The target is a LuxR C-terminal-related transcriptional regulator from the Vibrio harveyi group, possibly a single domain of it: KVCQGLSAIIKGDNWLSRKLLDQLVNYYKGKESNNVVDPAIEVELTRREIQVLKMLKEGGSNMEIADSLFISEHTIKSHLYNIFRKLEVKNRTQATSWAKRNL

The starting design is a 72-residue minibinder: SNEGALVAAMAENLDEFRAAIKAEAEAVGGRMTPRLRRMRRKHREASRLYDEIVANGPSDRSVDRFVRALMN

Co-folded model of the target and the binder:
Amino acid sequence: KVCQGLSAIIKGDNWLSRKLLDQLVNYYKGKESNNVVDPAIEVELTRREIQVLKMLKEGGSNMEIADSLFISEHTIKSHLYNIFRKLEVKNRTQATSWAKRNL
Amino acid sequence: SNEGALVAAMAENLDEFRAAIKAEAEAVGGRMTPRLRRMRRKHREASRLYDEIVANGPSDRSVDRFVRALMN
Repeated sequence: KVCQGLSAIIKGDNWLSRKLLDQLVNYYKGKESNNVVDPAIEVELTRREIQVLKMLKEGGSNMEIADSLFISEHTIKSHLYNIFRKLEVKNRTQATSWAKRNL
Repeated sequence: SNEGALVAAMAENLDEFRAAIKAEAEAVGGRMTPRLRRMRRKHREASRLYDEIVANGPSDRSVDRFVRALMN
């Protein structure tokens, strides 16, 4: 398929350069042997679970997250339980660290 | 390594995109057209994601989000 770098400029709606496309190929080739995908997709996080993790990353308390998402604190704890299981982490600190590295 | 080259290419792509936005703004005489507004929004999002990538290192999700901001 034709390189999109110059074609994107001509077509007007895709702003991916040839250099970036080449580096994306190299980046993903370097990860193929490790079977690497989007970390959130790989561990099957839901959109709500990603929202919760992003707020954890920024230091949100359970109460603050519950208020922001208009749900109960009990529901946040349920989300955290599922998040911890999916990420294979044991506590909030580990989940926060995962979010800082992956989100 | 591959990550350093990727990050450098992202920075160059953002510079080229900014130049394209500047050219579009000149072509429309400073009017804020829907296309120009969309281009500026996409550039801001990509730039924010680039800053996160530089700060935290690339991840598959952050790279995917950056690429999607550069696509229609």

The site draws on both ends of the target chain. Near the N-terminus, a loop from Asp13 to Ser17, including the hydrophobic Trp15 and Leu16, leads into a helical stretch bearing Leu20, Gln23, Leu24 and Tyr27. Toward the C-terminus, another helical surface presents His74, Lys77, Ser78, Tyr81, Asn82, Arg85 and Lys86. The starting design has no reliable pose on this target. All structures and outcomes here are computed rather than measured, with each change judged by how a structure prediction model rates the interface.

Trial 1 changes the binder's glutamate 52 to phenylalanine, in helix 2, and the calculation is indifferent. An aromatic ring needs a partner surface to be useful, and with no settled pose before or after, none can be identified. The starting design stays.

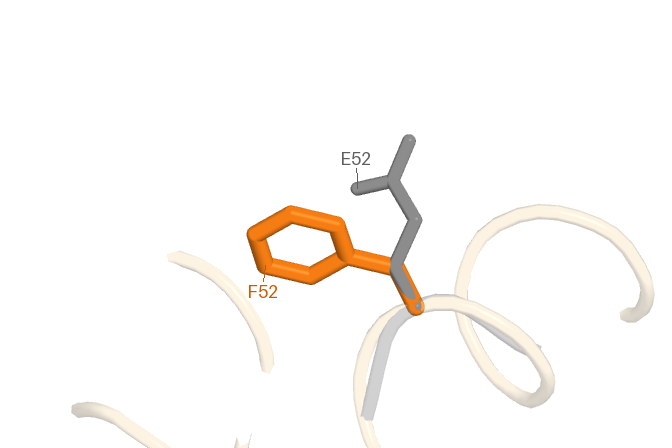
Glutamate 52 to phenylalanine, with the old binder laid onto the new pose and no target residue near enough to draw; in the close-ups, old side chains are gray, new ones orange and target residues blue. Here and below, any dashes link polar atoms that lie close in one sampled model; the text counts only contacts that most of the models share.

Trial 2 pairs asparagine 2 to leucine, in the N-terminal loop, with phenylalanine 17 to leucine, in helix 1. Predicted binding is essentially unchanged. One replacement adds hydrophobic surface and the other trims it, but the binder still has no dependable placement, and neither is kept.

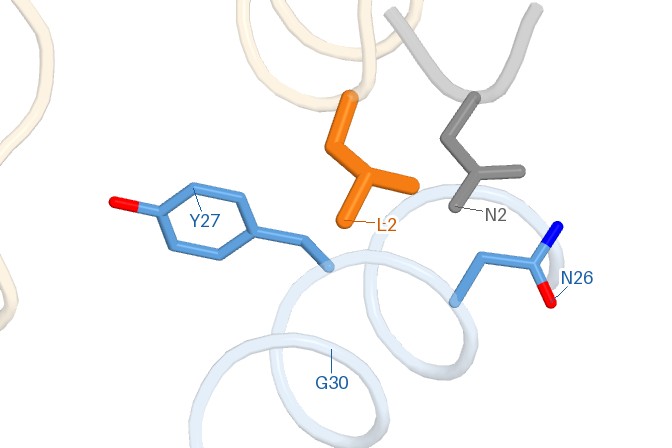
Asparagine 2 to leucine, with the target's Asn26, Tyr27 and Gly30.

Trial 3 makes glycine 4 to tyrosine, in the N-terminal loop, and alanine 55 to glutamate, in helix 2. This design is predicted to bind more tightly. A defined pose appears, with Tyr4 lying against the target's Asn82, Arg85 and Lys86. Glycine has no side chain to offer, whereas a tyrosine ring can rest along the aliphatic stems of arginine and lysine. Glu55 makes no lasting target contact, so Tyr4 is the likelier cause, though the two are not tested apart. Both are carried forward.

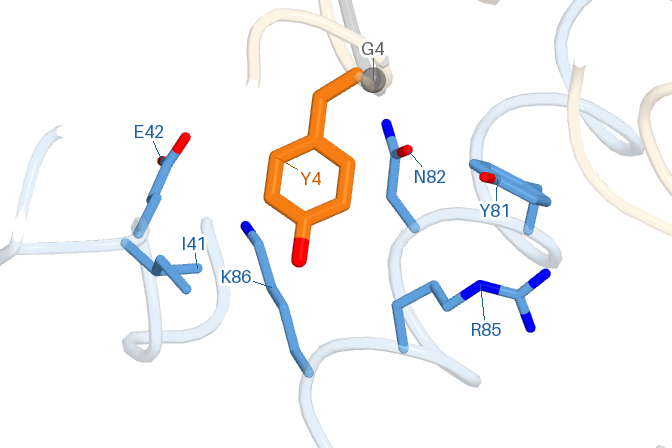
Glycine 4 to tyrosine, with the old binder laid onto the new pose, near the target's Ile41, Glu42, Tyr81, Asn82, Arg85 and Lys86.

Trial 4 combines leucine 14 to isoleucine in helix 1, arginine 35 to glutamate in helix 2, and serine 59 to threonine in the loop before helix 3. The set is expected to reduce affinity, and the pose becomes uncertain. In the best design so far, Leu14 leans on the target's His74, Arg35 forms a salt bridge with its Asp13, and Ser59 grazes its Tyr27. Putting an acid opposite Asp13 is the obvious suspect, although the β-branched isoleucine may also fit His74 less well. All are discarded.

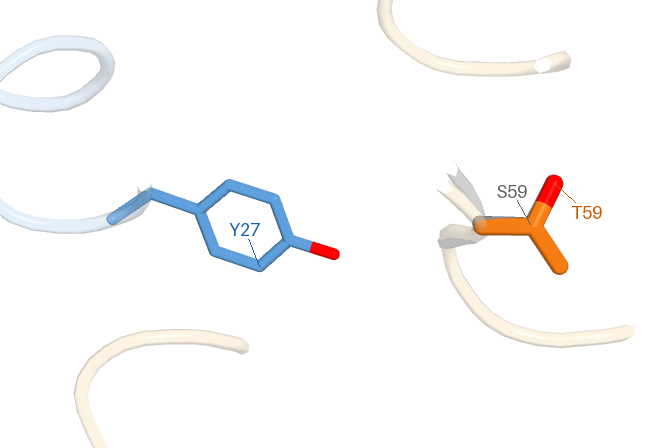
Serine 59 to threonine, with the variant laid onto the earlier design's pose, beside the target's Tyr27.

Trial 5 changes alanine 5 to phenylalanine in helix 1, along with arginine 38 to glutamate and valine 54 to serine in helix 2. The variant is far less likely to bind, by the model, and has no reliable pose. Ala5 sits against the target's Gln23, where a ring may not fit. Arg38 just reaches the target's Asp13, which could repel a glutamate. Val54 covers the target's Lys77 and Tyr81, a job poorly suited to a small polar serine. Any of these could account for the loss, and none is kept.

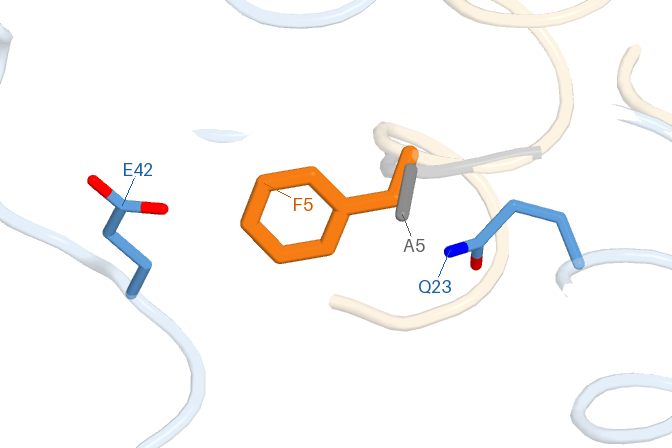
Alanine 5 to phenylalanine, with the variant laid onto the earlier design's pose, near the target's Gln23 and Glu42.

Trial 6 makes valine 28 to serine in helix 1 and methionine 71 to leucine in the C-terminal tail. Both together are predicted to be tolerated, without gain. Position 28 has no steady hold on the target in either form. Met71 only brushes the target's Ile9, Asp13 and Asn14, while Leu71 settles against Asn14 and Leu16. However, the binder's Val67 leaves Leu16, and its Asn72 loses its contact and backbone hydrogen bond with Asp13. The tail seems to trade one grip for another, and the best design so far stands.

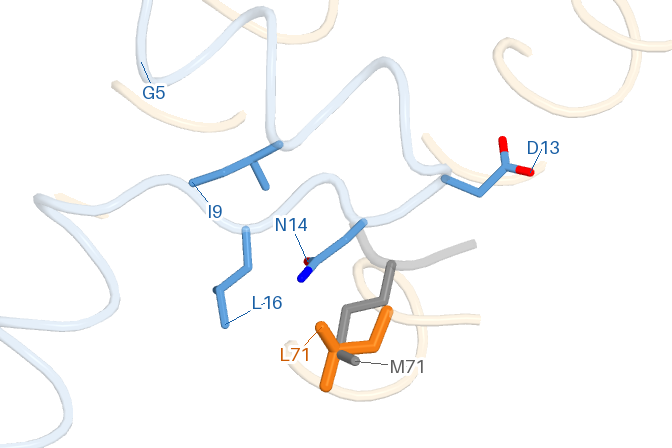
Methionine 71 to leucine, with the target's Gly5, Ile9, Asp13, Asn14 and Leu16.

Trial 7 brings together alanine 8 to proline in helix 1, methionine 32 to glutamate in the following loop, and tyrosine 50 to phenylalanine in helix 2. The calculation favors this combination. Pro8 presses on the target's Ser78, which alanine scarcely reached, and its position early in the helix probably limits the usual cost of a proline. Phe50 gives up the tyrosine's hydrogen bonding to the backbone of the target's His74 and Ser78, but stays against His74 and Lys77 and now lies on Ser78 too. Position 32 remains without a steady contact.

Elsewhere, the binder's Tyr4 gains a backbone hydrogen bond to the target's Asn82, while its Asn2 loses a hydrogen bond to Asn26 and its Asn13 comes off Leu16. A closer nonpolar fit around Ser78 plausibly outweighs the lost bonds, but no single replacement can be credited. All three are carried forward.

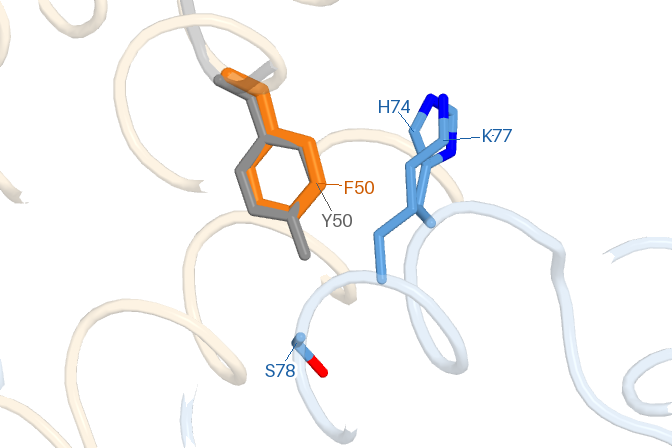
Tyrosine 50 to phenylalanine, with the target's His74, Lys77 and Ser78.

Trial 8 changes glutamate 3 to glutamine in the N-terminal loop, phenylalanine 50 to valine in helix 2, and phenylalanine 66 to tryptophan in helix 3. Binding is predicted to be much weaker, with no dependable pose. Glu3 hydrogen bonds to the target's Tyr81 and forms a salt bridge with Arg85, which neutral glutamine cannot reproduce. Valine is probably too short to span His74, Lys77 and Ser78 as both aromatic residues do, and tryptophan may crowd the spot where Phe66 meets the target's Leu20. The blame cannot be divided, and the set is dropped.

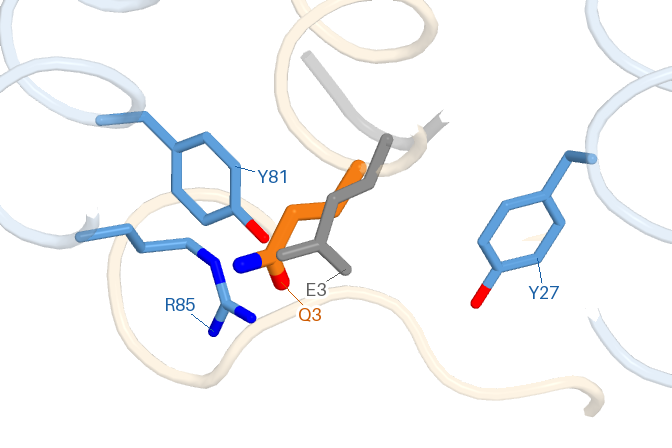
Glutamate 3 to glutamine, with the variant laid onto the earlier design's pose, near the target's Tyr27, Tyr81 and Arg85.

Trial 9 makes serine 1 to histidine and asparagine 72 to tryptophan at the binder's two ends, plus arginine 35 to isoleucine in helix 2. These are predicted to be severely damaging, and the pose is lost. Ser1 only skims the target's Asn26 and Tyr27, but Arg35 and Asn72 both engage its Asp13. Isoleucine cannot form the salt bridge, and a bulky indole is an unpromising neighbor for that carboxylate. Leaving Asp13 without suitable partners may explain the result. None is retained.

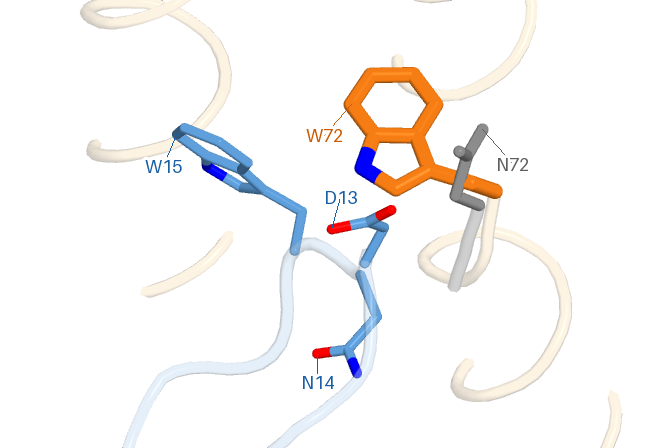
Asparagine 72 to tryptophan, with the target's Asp13, Asn14 and Trp15.

Trial 10 is a single replacement, leucine 70 to phenylalanine, at the end of helix 3. It is expected to enhance affinity. Leu70 makes a backbone-to-backbone hydrogen bond with the target's Trp15 and rests on Leu16. Phe70 keeps both and also lies against Trp15, so the larger ring appears to cover this hydrophobic loop more fully. The binder's Leu6 slips off the target's Leu24 and its Asn13 off Ser17, but the balance is favorable, and Phe70 joins the best design so far.

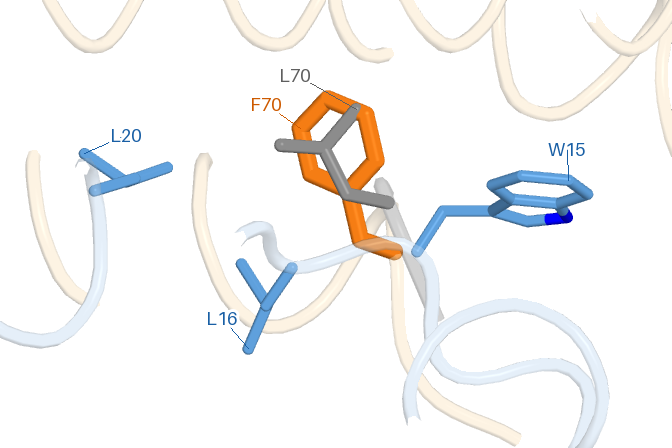
Leucine 70 to phenylalanine, with the target's Trp15, Leu16 and Leu20.

Trial 11 alters helix 1 with glutamate 16 to glutamine, phenylalanine 17 to leucine and glutamate 24 to valine. The calculation disfavors the result. Locally, little changes: position 16 still grazes the target's Ser17, position 17 still meets Trp15, and position 24 has no steady contact. Farther away, the binder's Lys42 reaches Trp15 and its Asp60 reaches Lys31, but Val54 leaves Lys77 and Phe70 loses its backbone bond to Trp15. The smaller leucine may seat Trp15 differently, though the contacts give no firm explanation. The replacements are set aside.

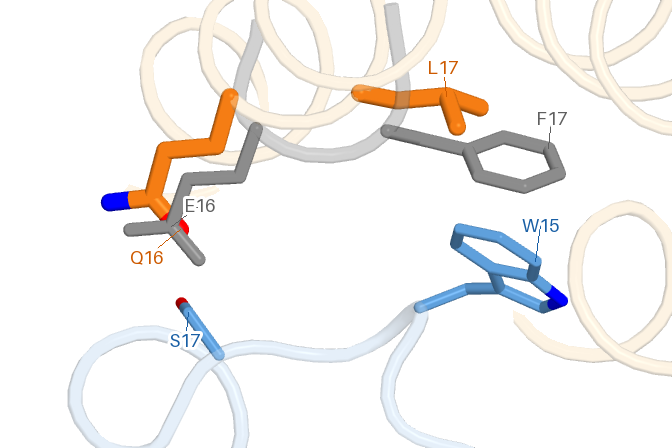
Phenylalanine 17 to leucine and glutamate 16 to glutamine, with the target's Trp15 and Ser17.

Trial 12 changes methionine 71 to alanine in the tail, which leaves predicted affinity about where it was. Methionine only brushes the target's Asp13 and Asn14. Alanine instead sits against Ile9, as does the binder's Arg68, and the binder's Asp60 meets Lys31. The long side chain seems dispensable, but removing it brings no advantage, so Met71 stays.

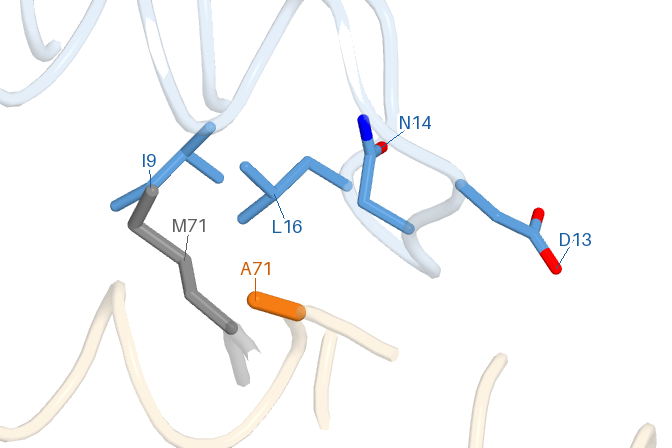
Methionine 71 to alanine, with the target's Ile9, Asp13, Asn14 and Leu16.

Trial 13 makes valine 63 to isoleucine in helix 3, and the model finds binding about equally likely. The extra carbon extends the contact from the target's Tyr27 to Tyr28. The binder's Asp60 also hydrogen bonds to Tyr28 and its Leu6 returns to Leu24, while Val54 loses Lys77. Either branched side chain apparently suits this aromatic surface, and added contacts need not improve a prediction. Valine is retained.

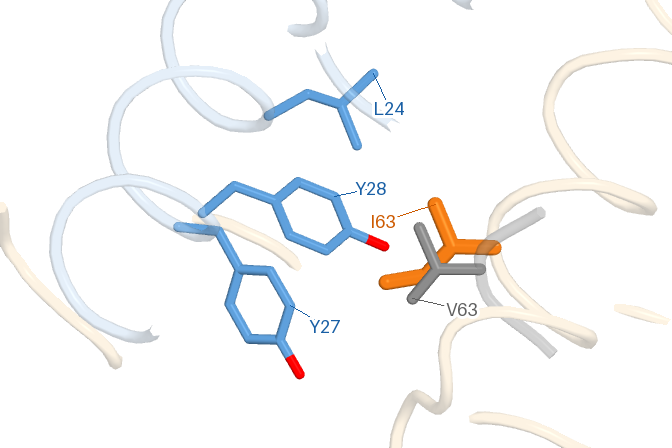
Valine 63 to isoleucine, with the target's Leu24, Tyr27 and Tyr28.

Trial 14 combines aspartate 64 to lysine and phenylalanine 70 to leucine, both in helix 3, with methionine 71 to alanine. The calculation shows no clear preference. Lys64 just reaches the target's Cys3 and Tyr28, where aspartate had no steady contact, and Ala71 lightly touches the nearby loop and Ile9. Leu70 keeps the backbone bond and Leu16 but no longer covers Trp15. Meanwhile, the binder's Leu6, Asn13 and Phe66 regain the target's Leu24, Ser17 and Leu20, respectively. These may compensate, suggesting that the advantage of Phe70 depends on its surroundings. The best design so far is unchanged.

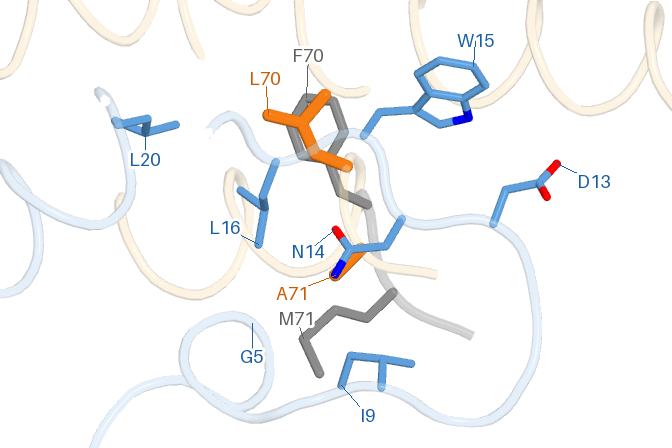
Phenylalanine 70 to leucine and methionine 71 to alanine, with the target's Gly5, Ile9, Asp13, Asn14, Trp15, Leu16 and Leu20.

Trial 15 makes alanine 20 to glycine in helix 1, arginine 35 to glutamate in helix 2, and methionine 71 to alanine. This variant is predicted to bind more weakly. Position 20 loses its light touch on the target's Trp15, the salt bridge to Asp13 disappears, and Ala71 only grazes Asp13. The binder's Val67 also leaves Leu16, and Phe70 loses its backbone bond. Since Ala71 alone is neutral, suspicion falls on the charge reversal or on glycine loosening the helix. Every variant lacking Arg35 has fared worse, though always with other replacements present. This one is discarded.

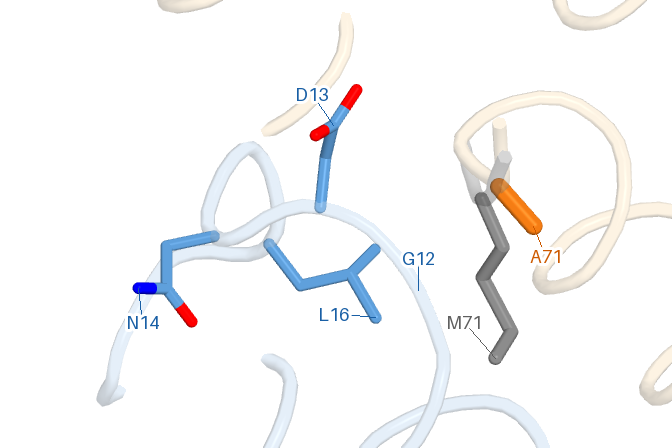
Methionine 71 to alanine, with the target's Gly12, Asp13, Asn14 and Leu16.

Trial 16 changes glycine 57 to aspartate, in the loop after helix 2, and is expected to reduce affinity. The new contacts look attractive: where glycine merely skims the target's Tyr81, aspartate hydrogen bonds to it and forms a salt bridge with Arg85. The binder's Val54 comes off Lys77, but that also happens without penalty in trial 13, so the contacts do not explain the result. Perhaps the turn needs glycine's backbone freedom, or aspartate competes with the binder's Glu3 for Arg85. Gly57 stays.

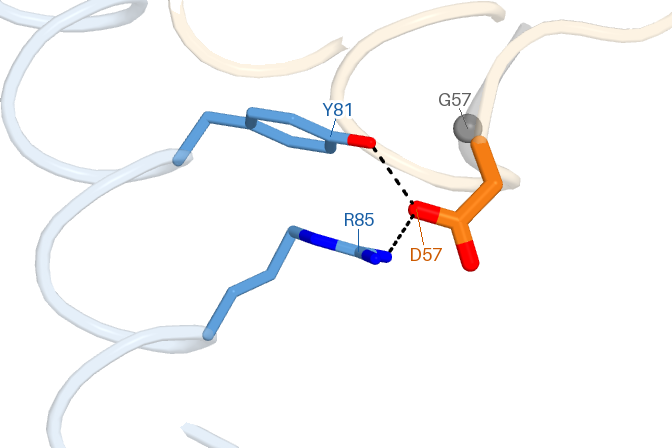
Glycine 57 to aspartate, with the target's Tyr81 and Arg85.

The overall best is the design from trial 10, carrying Tyr4, Pro8, Glu32, Phe50, Glu55 and Phe70. It has a confidently modelled interface and is predicted to bind far more tightly than the start: SNEYALVPAMAENLDEFRAAIKAEAEAVGGRETPRLRRMRRKHREASRLFDEIVENGPSDRSVDRFVRAFMN

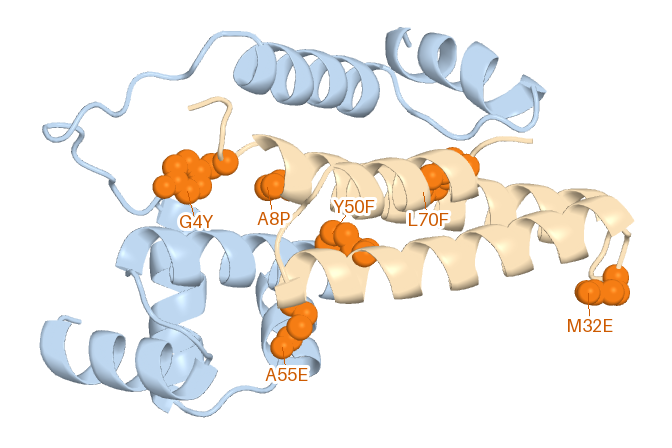
The final complex, with the target in pale blue, the binder in pale orange and side chains that differ from the start as orange spheres.

For this target, the predictions favor aromatic side chains at three patches: tyrosine at binder position 4 against Asn82, Arg85 and Lys86; phenylalanine at 50 across His74, Lys77 and Ser78; and phenylalanine at 70 on Trp15 and Leu16. Only the last is isolated by a single replacement, and leucine can serve there in another context. The favored design fills in with compact nonpolar residues, placing Ala5 on the target's Gln23, Pro8 on Ser78, Val54 on Lys77, Val63 on Tyr27, and Val67 on Leu16 and Leu24. It also matches charges, with the binder's Glu3, Glu12, Asp51 and Asp60 facing Arg85, Lys19, Lys77 and Lys31, and its Arg35 facing Asp13. Backbone hydrogen bonds from positions 70 and 72 hold the target's Trp15 and Asp13.

The calculation disfavors aspartate in place of Gly57. On the weaker evidence of combined replacements, it also argues against removing the charge at 3 or 35, putting acids near the target's Asp13, shrinking 17, 50 or 54, and adding bulk at 5, 66 or 72. Position 71 accepts small or large nonpolar side chains, and 63 takes valine or isoleucine, with little predicted difference.